Designing an antibody against a MucR family regulator

The surface this antibody covers is rich in lysine and arginine, with a few hydrophobic side chains among them. It spans two helical stretches, a strand and adjoining loops of a MucR family transcriptional regulator from Desulfovibrio.

The target sequence, possibly a single domain, is: MDDYLKEALEIARAQAGVRVMTEDQIATFIQKLAQSIRSVAEGEVSFDGDSAELVEEARKSIKEKSVTCLECGKTFKILTKRHLAGHGLDMASYKEKWGLKKDVPLVCKSLQRERRRKMKDMRLWEKRRKAK

The starting antibody Fv is: VH: EVQLQESGPSLVKPSQTLSLTCSVTGDSITSRGWSWIRKFPGNKLEYMGYISSNGKAYYHPSLKSRISITRDTSKNQHYLQLSSVTTEDTATYYCANIDLEYWGEGTLVTVSA VL: DIVLTQSPATLSVTPGDSVSLSCRASQSVDKLLHWYQQKSHESPRLLIKYADTLESGIPSRFSGSGSGTDFTLSINSVETEDFGMYFCQQNEEDPDTFGGGTKLEIK

In silico complex, binder last:
């Protein structure tokens, strides 16, 4: 048995005591952990494809005109804290559960761009006023 | 199609506990959260609280000392209890999904001596 | 709690008129403002989500606009089936709150 795989199994055993995981999730977690340990031990940095795939699948839930709740499959323009509370989650725990970064807005992309455009226009308007 | 139906007594005496049932068909009550709302005479709507898919409840702060929202997953029902009622609790009571898209037919509850 | 103020309280119109109903929030609710219709002896019916998104099955004569604190529901060419109560609702901040309603009635 690979020494890195042995180390990964020990960490996974400790993790299984605090987290519910399916058999496939456990296998993936062990593989990723062993690869990470190997990369550190050998001074090599390898890309963690399974972690990137989970994040990419979660990010696919945020589309141009909709956001899909990964708990129930329902679509929204804005995935609200009230809806997530219906699943027993808050914004932070939902993002953590699905591997989304803390700063990712749960808002469809078109509305995100509209908000950014309004903010940019306000800053440009403020610059014009001050330069006068 | 998801359907919700409120049931319970239409008349409750002051100081008693108002108890209502929401029966859900076309969906499992463990798949999402569910809300209770009431409409007073004069068309004022008040959000009362919800129960999450995992069975935890949230209550409007003004009702927190008197309200309980519970469920029975085997019957696919959730329940509203409001204790120590007064005539000011006379209203039409609705259950709905947590996103307030599907509402029950409502049931009028009158609190009177 | 976020207070939603609807005006006018009553709006008397003739079928075919175009109307606008106002909802003003005591603080910003962003686009988390929704509109409901309630006819006599019926449950509330969702019309508009997120200030401006028409719910499936709702006639295109209904539209919504606004963001932040000022919101409008518009009905282009009112039909006899449109008479009833209209409520705005916010879910930006707990608890959800509703406006006091606008009664749309026949002149």
């Amino acid at each position: 048995m690979d020494d890195y795989l042995k180390e990964a199994l020990e960490i996974a055993r400790a993790q299984a005591g605090v987290r519910v995981m399916t058999e496939d999730q456990i296998a993936t977690f062990i593989q990723k952990l062993a690869q990470s340990i190997r990369s550190v031990a050998e001074g090599e940095v390898s890309f963690d494809g399974d972690s990137a795939e989970l994040v990419e699948e979660a990010r696919k839930s945020i589309k141009e005109k909709s956001v899909t709740c990964l708990e129930c499959g329902k679509t929204f323009k804005i995935l609200t804290k009230r809806h997530l509370a219906g699943h027993g989650l808050d914004m932070a725990s939902y993002k953590e559960k699905w591997g989304l970064k803390k700063d990712v807005p749960l808002v469809c992309k078109s509305l995100q761009r509209e908000r950014r455009r309004k903010m940019k226009d306000m800053r440009l308007w403020e610059k014009r006023r001050k330069a006068k | 199609e998801v359907q919700l139906q409120e049931s319970g007594p239409s008349l409750v005496k002051p100081s008693q506990t108002l108890s209502l049932t929401c029966s859900v068909t076309g969906d499992s009550i463990t798949s999402r959260g569910w809300s209770w709302i009431r409409k007073f005479p004069g068309n004022k709507l008040e959000y009362m609280g919800y129960i999450s898919s995992n069975g935890k409840a949230y209550y409007h702060p003004s009702l927190k000392s008197r309200i309980s929202i519970t469920r029975d997953t085997s019957k696919n029902q959730h329940y509203l209890q409001l204790s120590s009622v007064t005539t000011e609790d006379t209203a039409t009571y609705y259950c709905a999904n947590i996103d307030l898209e599907y509402w029950g037919e409502g049931t009028l509850v009158t609190v009177s001596a | 709690d976020i207070v939603l103020t609807q005006s006018p309280a009553t709006l008397s119109v003739t079928p075919g008129d175009s109307v606008s109903l106002s909802c003003r929030a005591s603080q910003s609710v962003d686009k988390l403002l929704h509109w409901y219709q309630q006819k006599s002896h019926e449950s509330p019916r969702l019309l508009i989500k997120y200030a401006d998104t028409l719910e499936s099955g709702i006639p295109s004569r209904f539209s919504g606009s606004g963001s932040g604190t000022d919101f409008t529901l518009s009905i282009n060419s009112v039909e006899t089936e449109d008479f009833g109560m209209y409520f705005c609702q916010q879910n930006e901040e707990d608890p959800d709150t509703f406006g006091g309603g606008t009664k749309l009635e026949i002149k």

Heavy-chain residues carry the prefix H:, light-chain residues L:, and target residues no prefix; numbering is sequential along each chain. Every structure and outcome here is computed, with no experiment behind it. Each trial is compared with the parent, the best design so far.

Q: What does H:S52T/L:D94E, in CDR-H2 and CDR-L3, do to the starting design?

A: Predicted affinity decreases. In the parent, H:S52 rests against G86 and L:D94 forms a salt bridge with R82. Threonine adds a methyl group and glutamate lengthens the acid, so either could upset a close fit. The variant has no reliable modelled pose to tell us which.

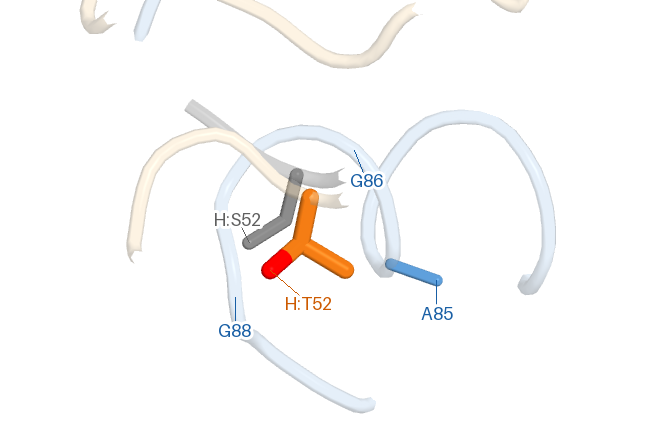
H:S52T beside A85, G86 and G88, with the old side chain in gray, the new one in orange and target residues in blue. In every panel, a dashed line is a polar contact in that particular model; some don't hold up in repeat predictions, and the text doesn't count them.

Q: How does H:G33A/L:D30G, in the first CDR of each chain, fare?

A: It is expected to be a much weaker binder. The parent's H:G33 makes a backbone-to-backbone hydrogen bond with G86, and L:D30 pairs with R115. Alanine may crowd that close approach, while glycine gives up the charge. The variant cannot be placed with confidence, and the two effects cannot be separated.

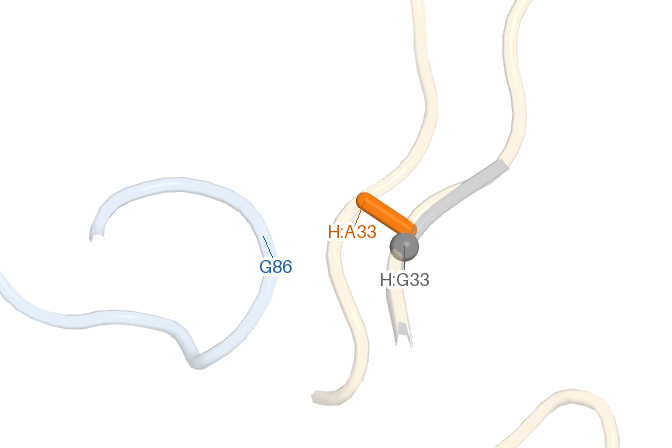
H:G33A and target residue G86.

Q: Suppose we pair the CDR-H2 threonine with another CDR-L3 change, H:S52T/L:D96E?

A: Predicted affinity decreases sharply. L:D96 is a second salt-bridge partner of R82 in the parent, and the new contacts are uncertain. Both variants containing H:S52T lose ground, which suggests little room beside G86, but each also lengthens an aspartate at R82.

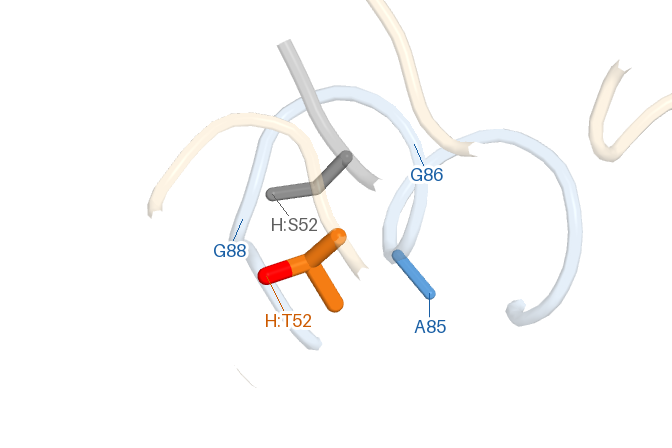
H:S52T with A85, G86 and G88.

Q: What about H:Y50W/H:I98V, in CDR-H2 and CDR-H3?

A: A far weaker binder is expected. H:Y50 lies against R82 and A85 in the parent, and H:I98 against R82 and G86. Enlarging one and trimming the other may spoil the fit around this helix, although no trustworthy pose is available to check.

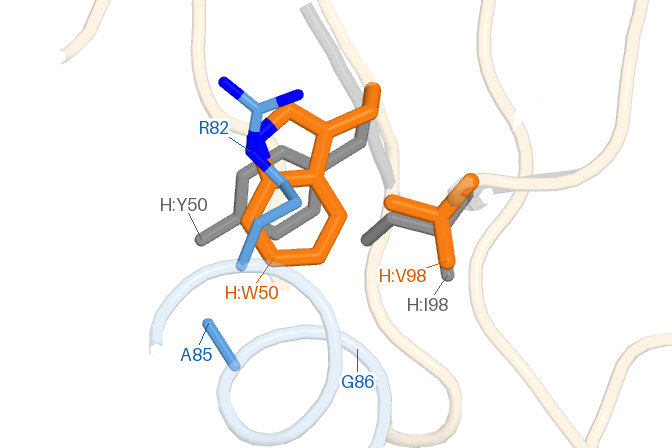
H:Y50W/H:I98V with R82, A85 and G86.

Q: What happens with H:D99W alone, in CDR-H3?

A: There is a large decrease in predicted affinity. The aspartate forms a salt bridge with K74, hydrogen-bonds to H83, and packs against F76 and H83. Tryptophan has no charge and needs much more space. Its placement is unresolved, but this single change points to a site that suits a small acid.

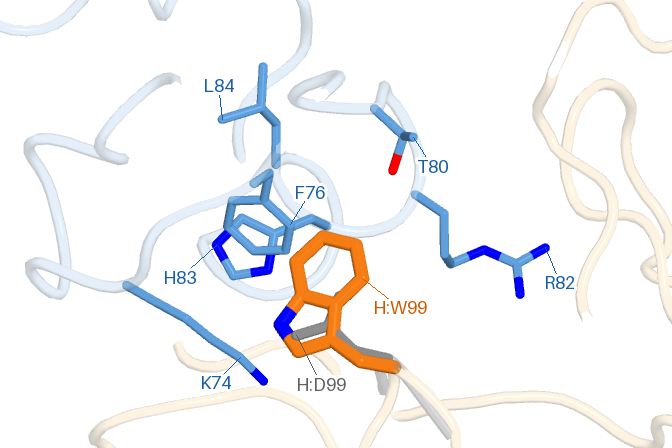
H:D99W laid onto the parent's pose, with K74, F76, T80, R82, H83 and L84.

Q: How do two neighbouring CDR-H1 changes, H:R32K/H:G33A, compare with the parent?

A: The variant is expected to be a much weaker binder. H:R32 sits near the like charge of K74, and lysine keeps that charge. No dependable pose emerges, but H:G33A has now appeared in two large losses, so crowding at G86 is a plausible shared cause.

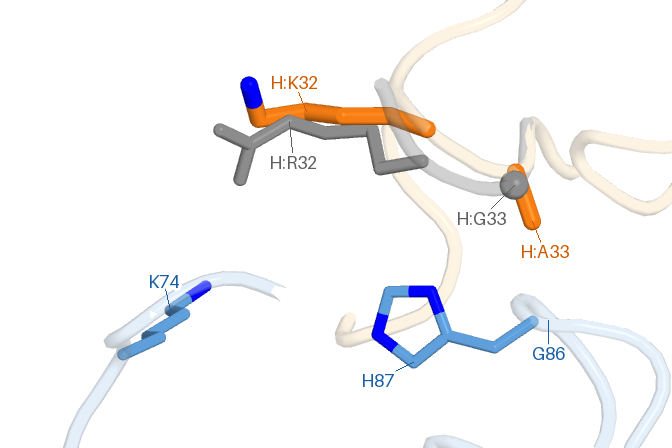
H:R32K/H:G33A with K74, G86 and H87.

Q: What does L:T53D do in CDR-L2?

A: Predicted affinity increases. Threonine hydrogen-bonds to K77 and packs against it; aspartate keeps the packing and forms a salt bridge. Giving this lysine an opposite charge probably explains the gain. This design becomes the parent.

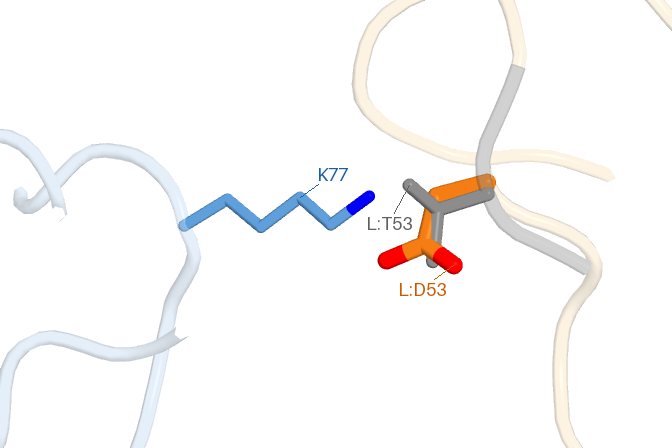
L:T53D and target residue K77.

Q: And H:S53T/L:Y50L, in the second CDR of each chain?

A: Predicted affinity is about the same. H:T53 keeps the backbone-to-backbone bond with G86, shifts its other hydrogen bond from the G86 backbone to that of H87, and packs against H87. L:L50 still touches K77 and I78, but loses the tyrosine's contact with F76 and its hydrogen bond to the I78 backbone. Elsewhere, L:N91 meets R82, while H:Y47 loses its hydrogen bond to R82 and H:D99 its packing on F76. Gains and losses may cancel, and the parent stays.

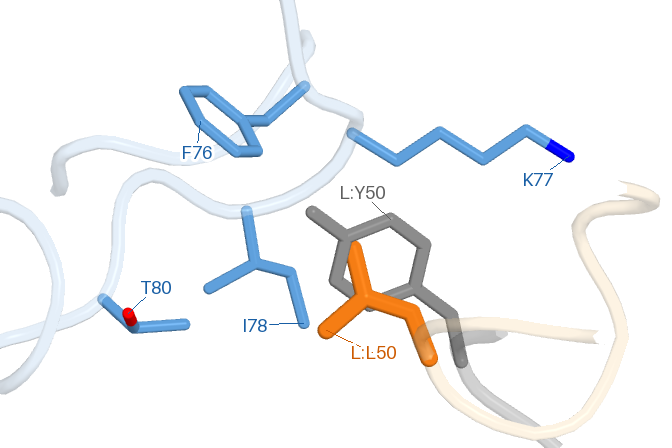
L:Y50L with F76, K77, I78 and T80.

Q: What comes of L:N91E/L:P95D, both in CDR-L3?

A: This is expected to be a stronger binder. L:N91 only grazes T80, whereas glutamate hydrogen-bonds to it, packs against T80 and R82, and forms a salt bridge with R82. Position L:95 goes from brushing R82 to having no consistent contact, and L:D94 switches its salt bridge from R82 to K81. The glutamate looks like the main contributor, but it is not tested alone. Both changes are carried forward.

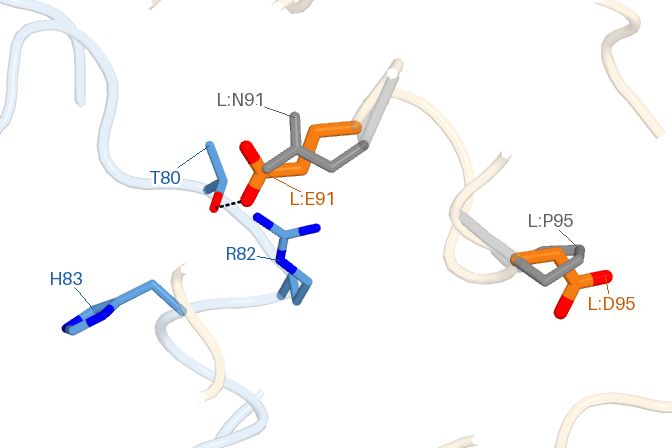
L:N91E/L:P95D with T80, R82 and H83, the old binder laid onto the new pose.

Q: How does this parent respond to H:G33P/L:D96E, in CDR-H1 and CDR-L3?

A: Predicted affinity decreases steeply. In the parent, H:G33 bonds to the G86 backbone and L:D96 packs and pairs with R82. Proline restricts the backbone and lacks an amide hydrogen, which could disrupt the bond to G86. However, the pose is uncertain, and L:D96E also features in an earlier large loss.

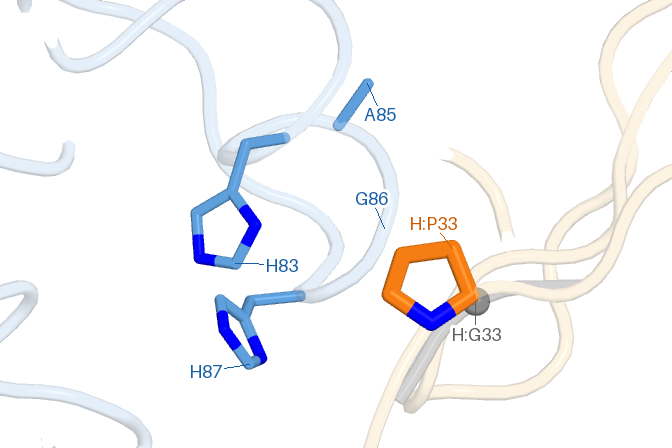
H:G33P laid onto the parent's pose, with H83, A85, G86 and H87.

Q: What do two isoleucines, H:S31I/L:Y50I, do in CDR-H1 and CDR-L2?

A: A stronger binder is expected. H:S31 hardly reaches H87, while H:I31 hydrogen-bonds to it through its backbone. L:I50 keeps the packing against K77 and I78 without the tyrosine's hydrogen bond, and the backbone of L:E92 gains a bond to K81. Since the new bonds use the binder's backbone, the loops may be settling differently; neither isoleucine can be credited separately. Both enter the parent.

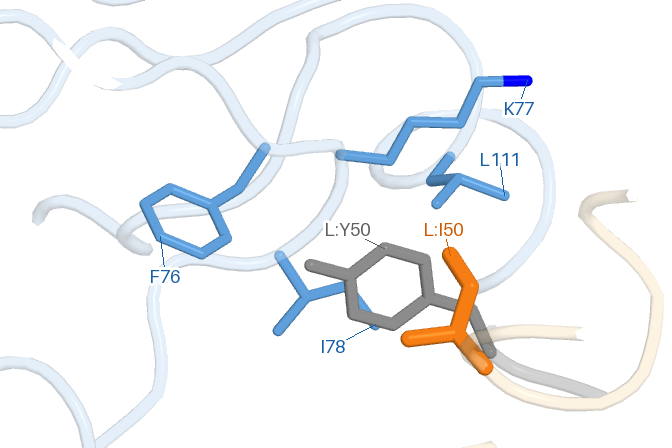
L:Y50I with F76, K77, I78 and L111.

Q: What is the effect of H:R32H in CDR-H1?

A: Predicted affinity is essentially unchanged. In this parent the arginine only skims C72, G86 and H87. Histidine packs against C72, but that contact apparently adds little, and the change is not kept.

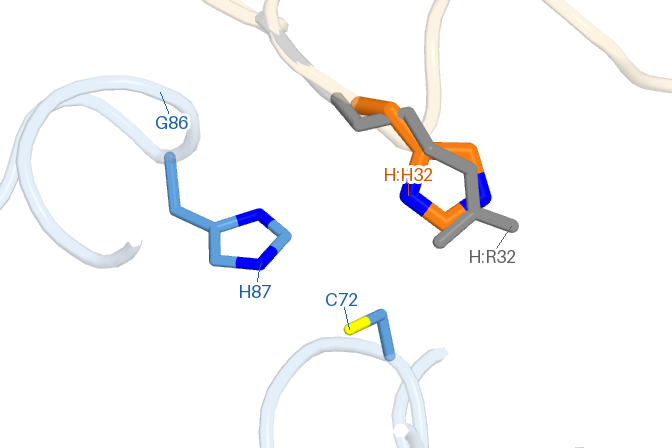
H:R32H with C72, G86 and H87.

Q: How does L:D52F, in CDR-L2, turn out?

A: It is expected to bind about as well as the parent. The aspartate has no persistent target contact, while phenylalanine packs against K77 and L111. The contacts do not explain why this extra packing brings no gain. The parent stays.

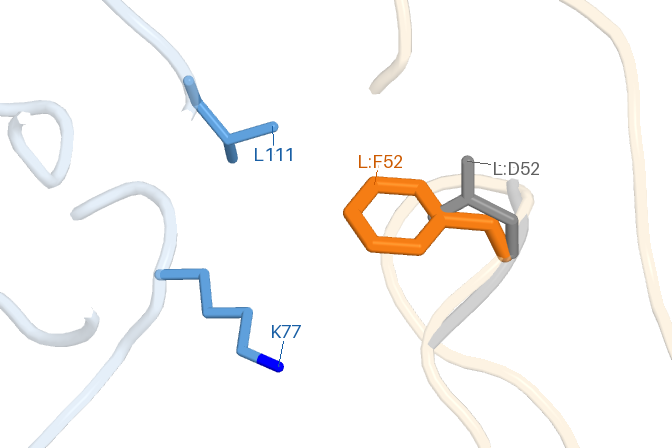
L:D52F with K77 and L111, the old binder laid onto the new pose.

Q: What about H:R32Y/H:E101Q, in CDR-H1 and CDR-H3?

A: Predicted affinity decreases. H:Y32 makes only glancing contact with C72 and G86, much like the arginine, while H:Q101 replaces the salt bridge to K74 with a hydrogen bond. Elsewhere, L:D52 takes over the K77 salt bridge from L:D53, L:K31 packs against L111, and L:E92 loses its bond to K81. The lost charge at K74 is a likely cause, though it is not isolated. Neither change is kept.

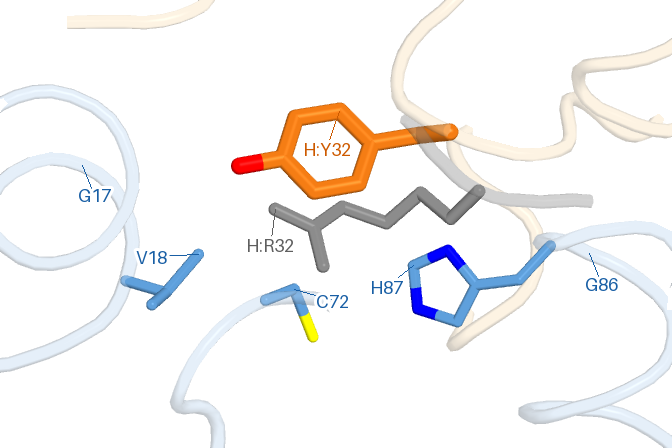
H:R32Y with G17, V18, C72, G86 and H87.

The best design overall carries H:S31I/L:Y50I/L:T53D/L:N91E/L:P95D. It is expected to be a much stronger binder than the start, with moderate confidence in its modelled interface.

Its sequence is: VH: EVQLQESGPSLVKPSQTLSLTCSVTGDSITIRGWSWIRKFPGNKLEYMGYISSNGKAYYHPSLKSRISITRDTSKNQHYLQLSSVTTEDTATYYCANIDLEYWGEGTLVTVSA VL: DIVLTQSPATLSVTPGDSVSLSCRASQSVDKLLHWYQQKSHESPRLLIKIADDLESGIPSRFSGSGSGTDFTLSINSVETEDFGMYFCQQEEEDDDTFGGGTKLEIK

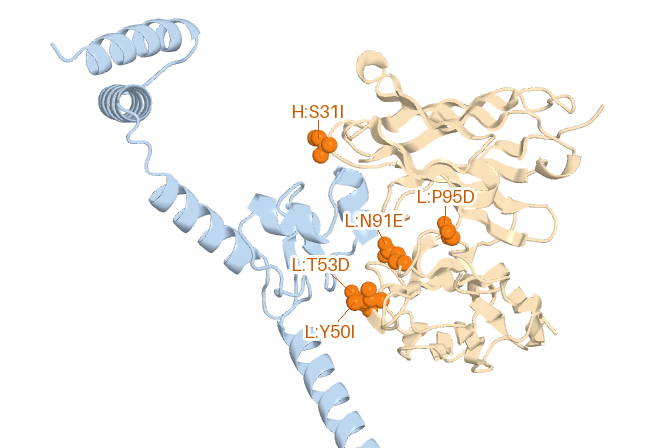
The final complex, with the target in pale blue, the binder in pale orange and side chains that differ from the start as orange spheres.

What does this target want from a binder? The predictions favor acids facing its basic residues: H:D99 and H:E101 at K74, L:D53 at K77, L:D30 at R115, and L:E91 at R82, joined there by L:D94 in the final model. Single changes support H:D99 and L:D53 most directly.

Around G86, the predictions favor small residues at H:G33 and H:S52, backbone hydrogen bonds from H:I31, H:G33 and H:S53, and packing from H:Y50 and H:I98 along the helix. Against K77 and I78, an aliphatic side chain at L:50 is enough.

They argue against tryptophan at H:99 and, on the evidence of paired changes only, against enlarging H:G33 or H:S52, lengthening L:D94 or L:D96, or neutralizing H:E101. Extra packing at H:32 or L:52 brings no predicted benefit.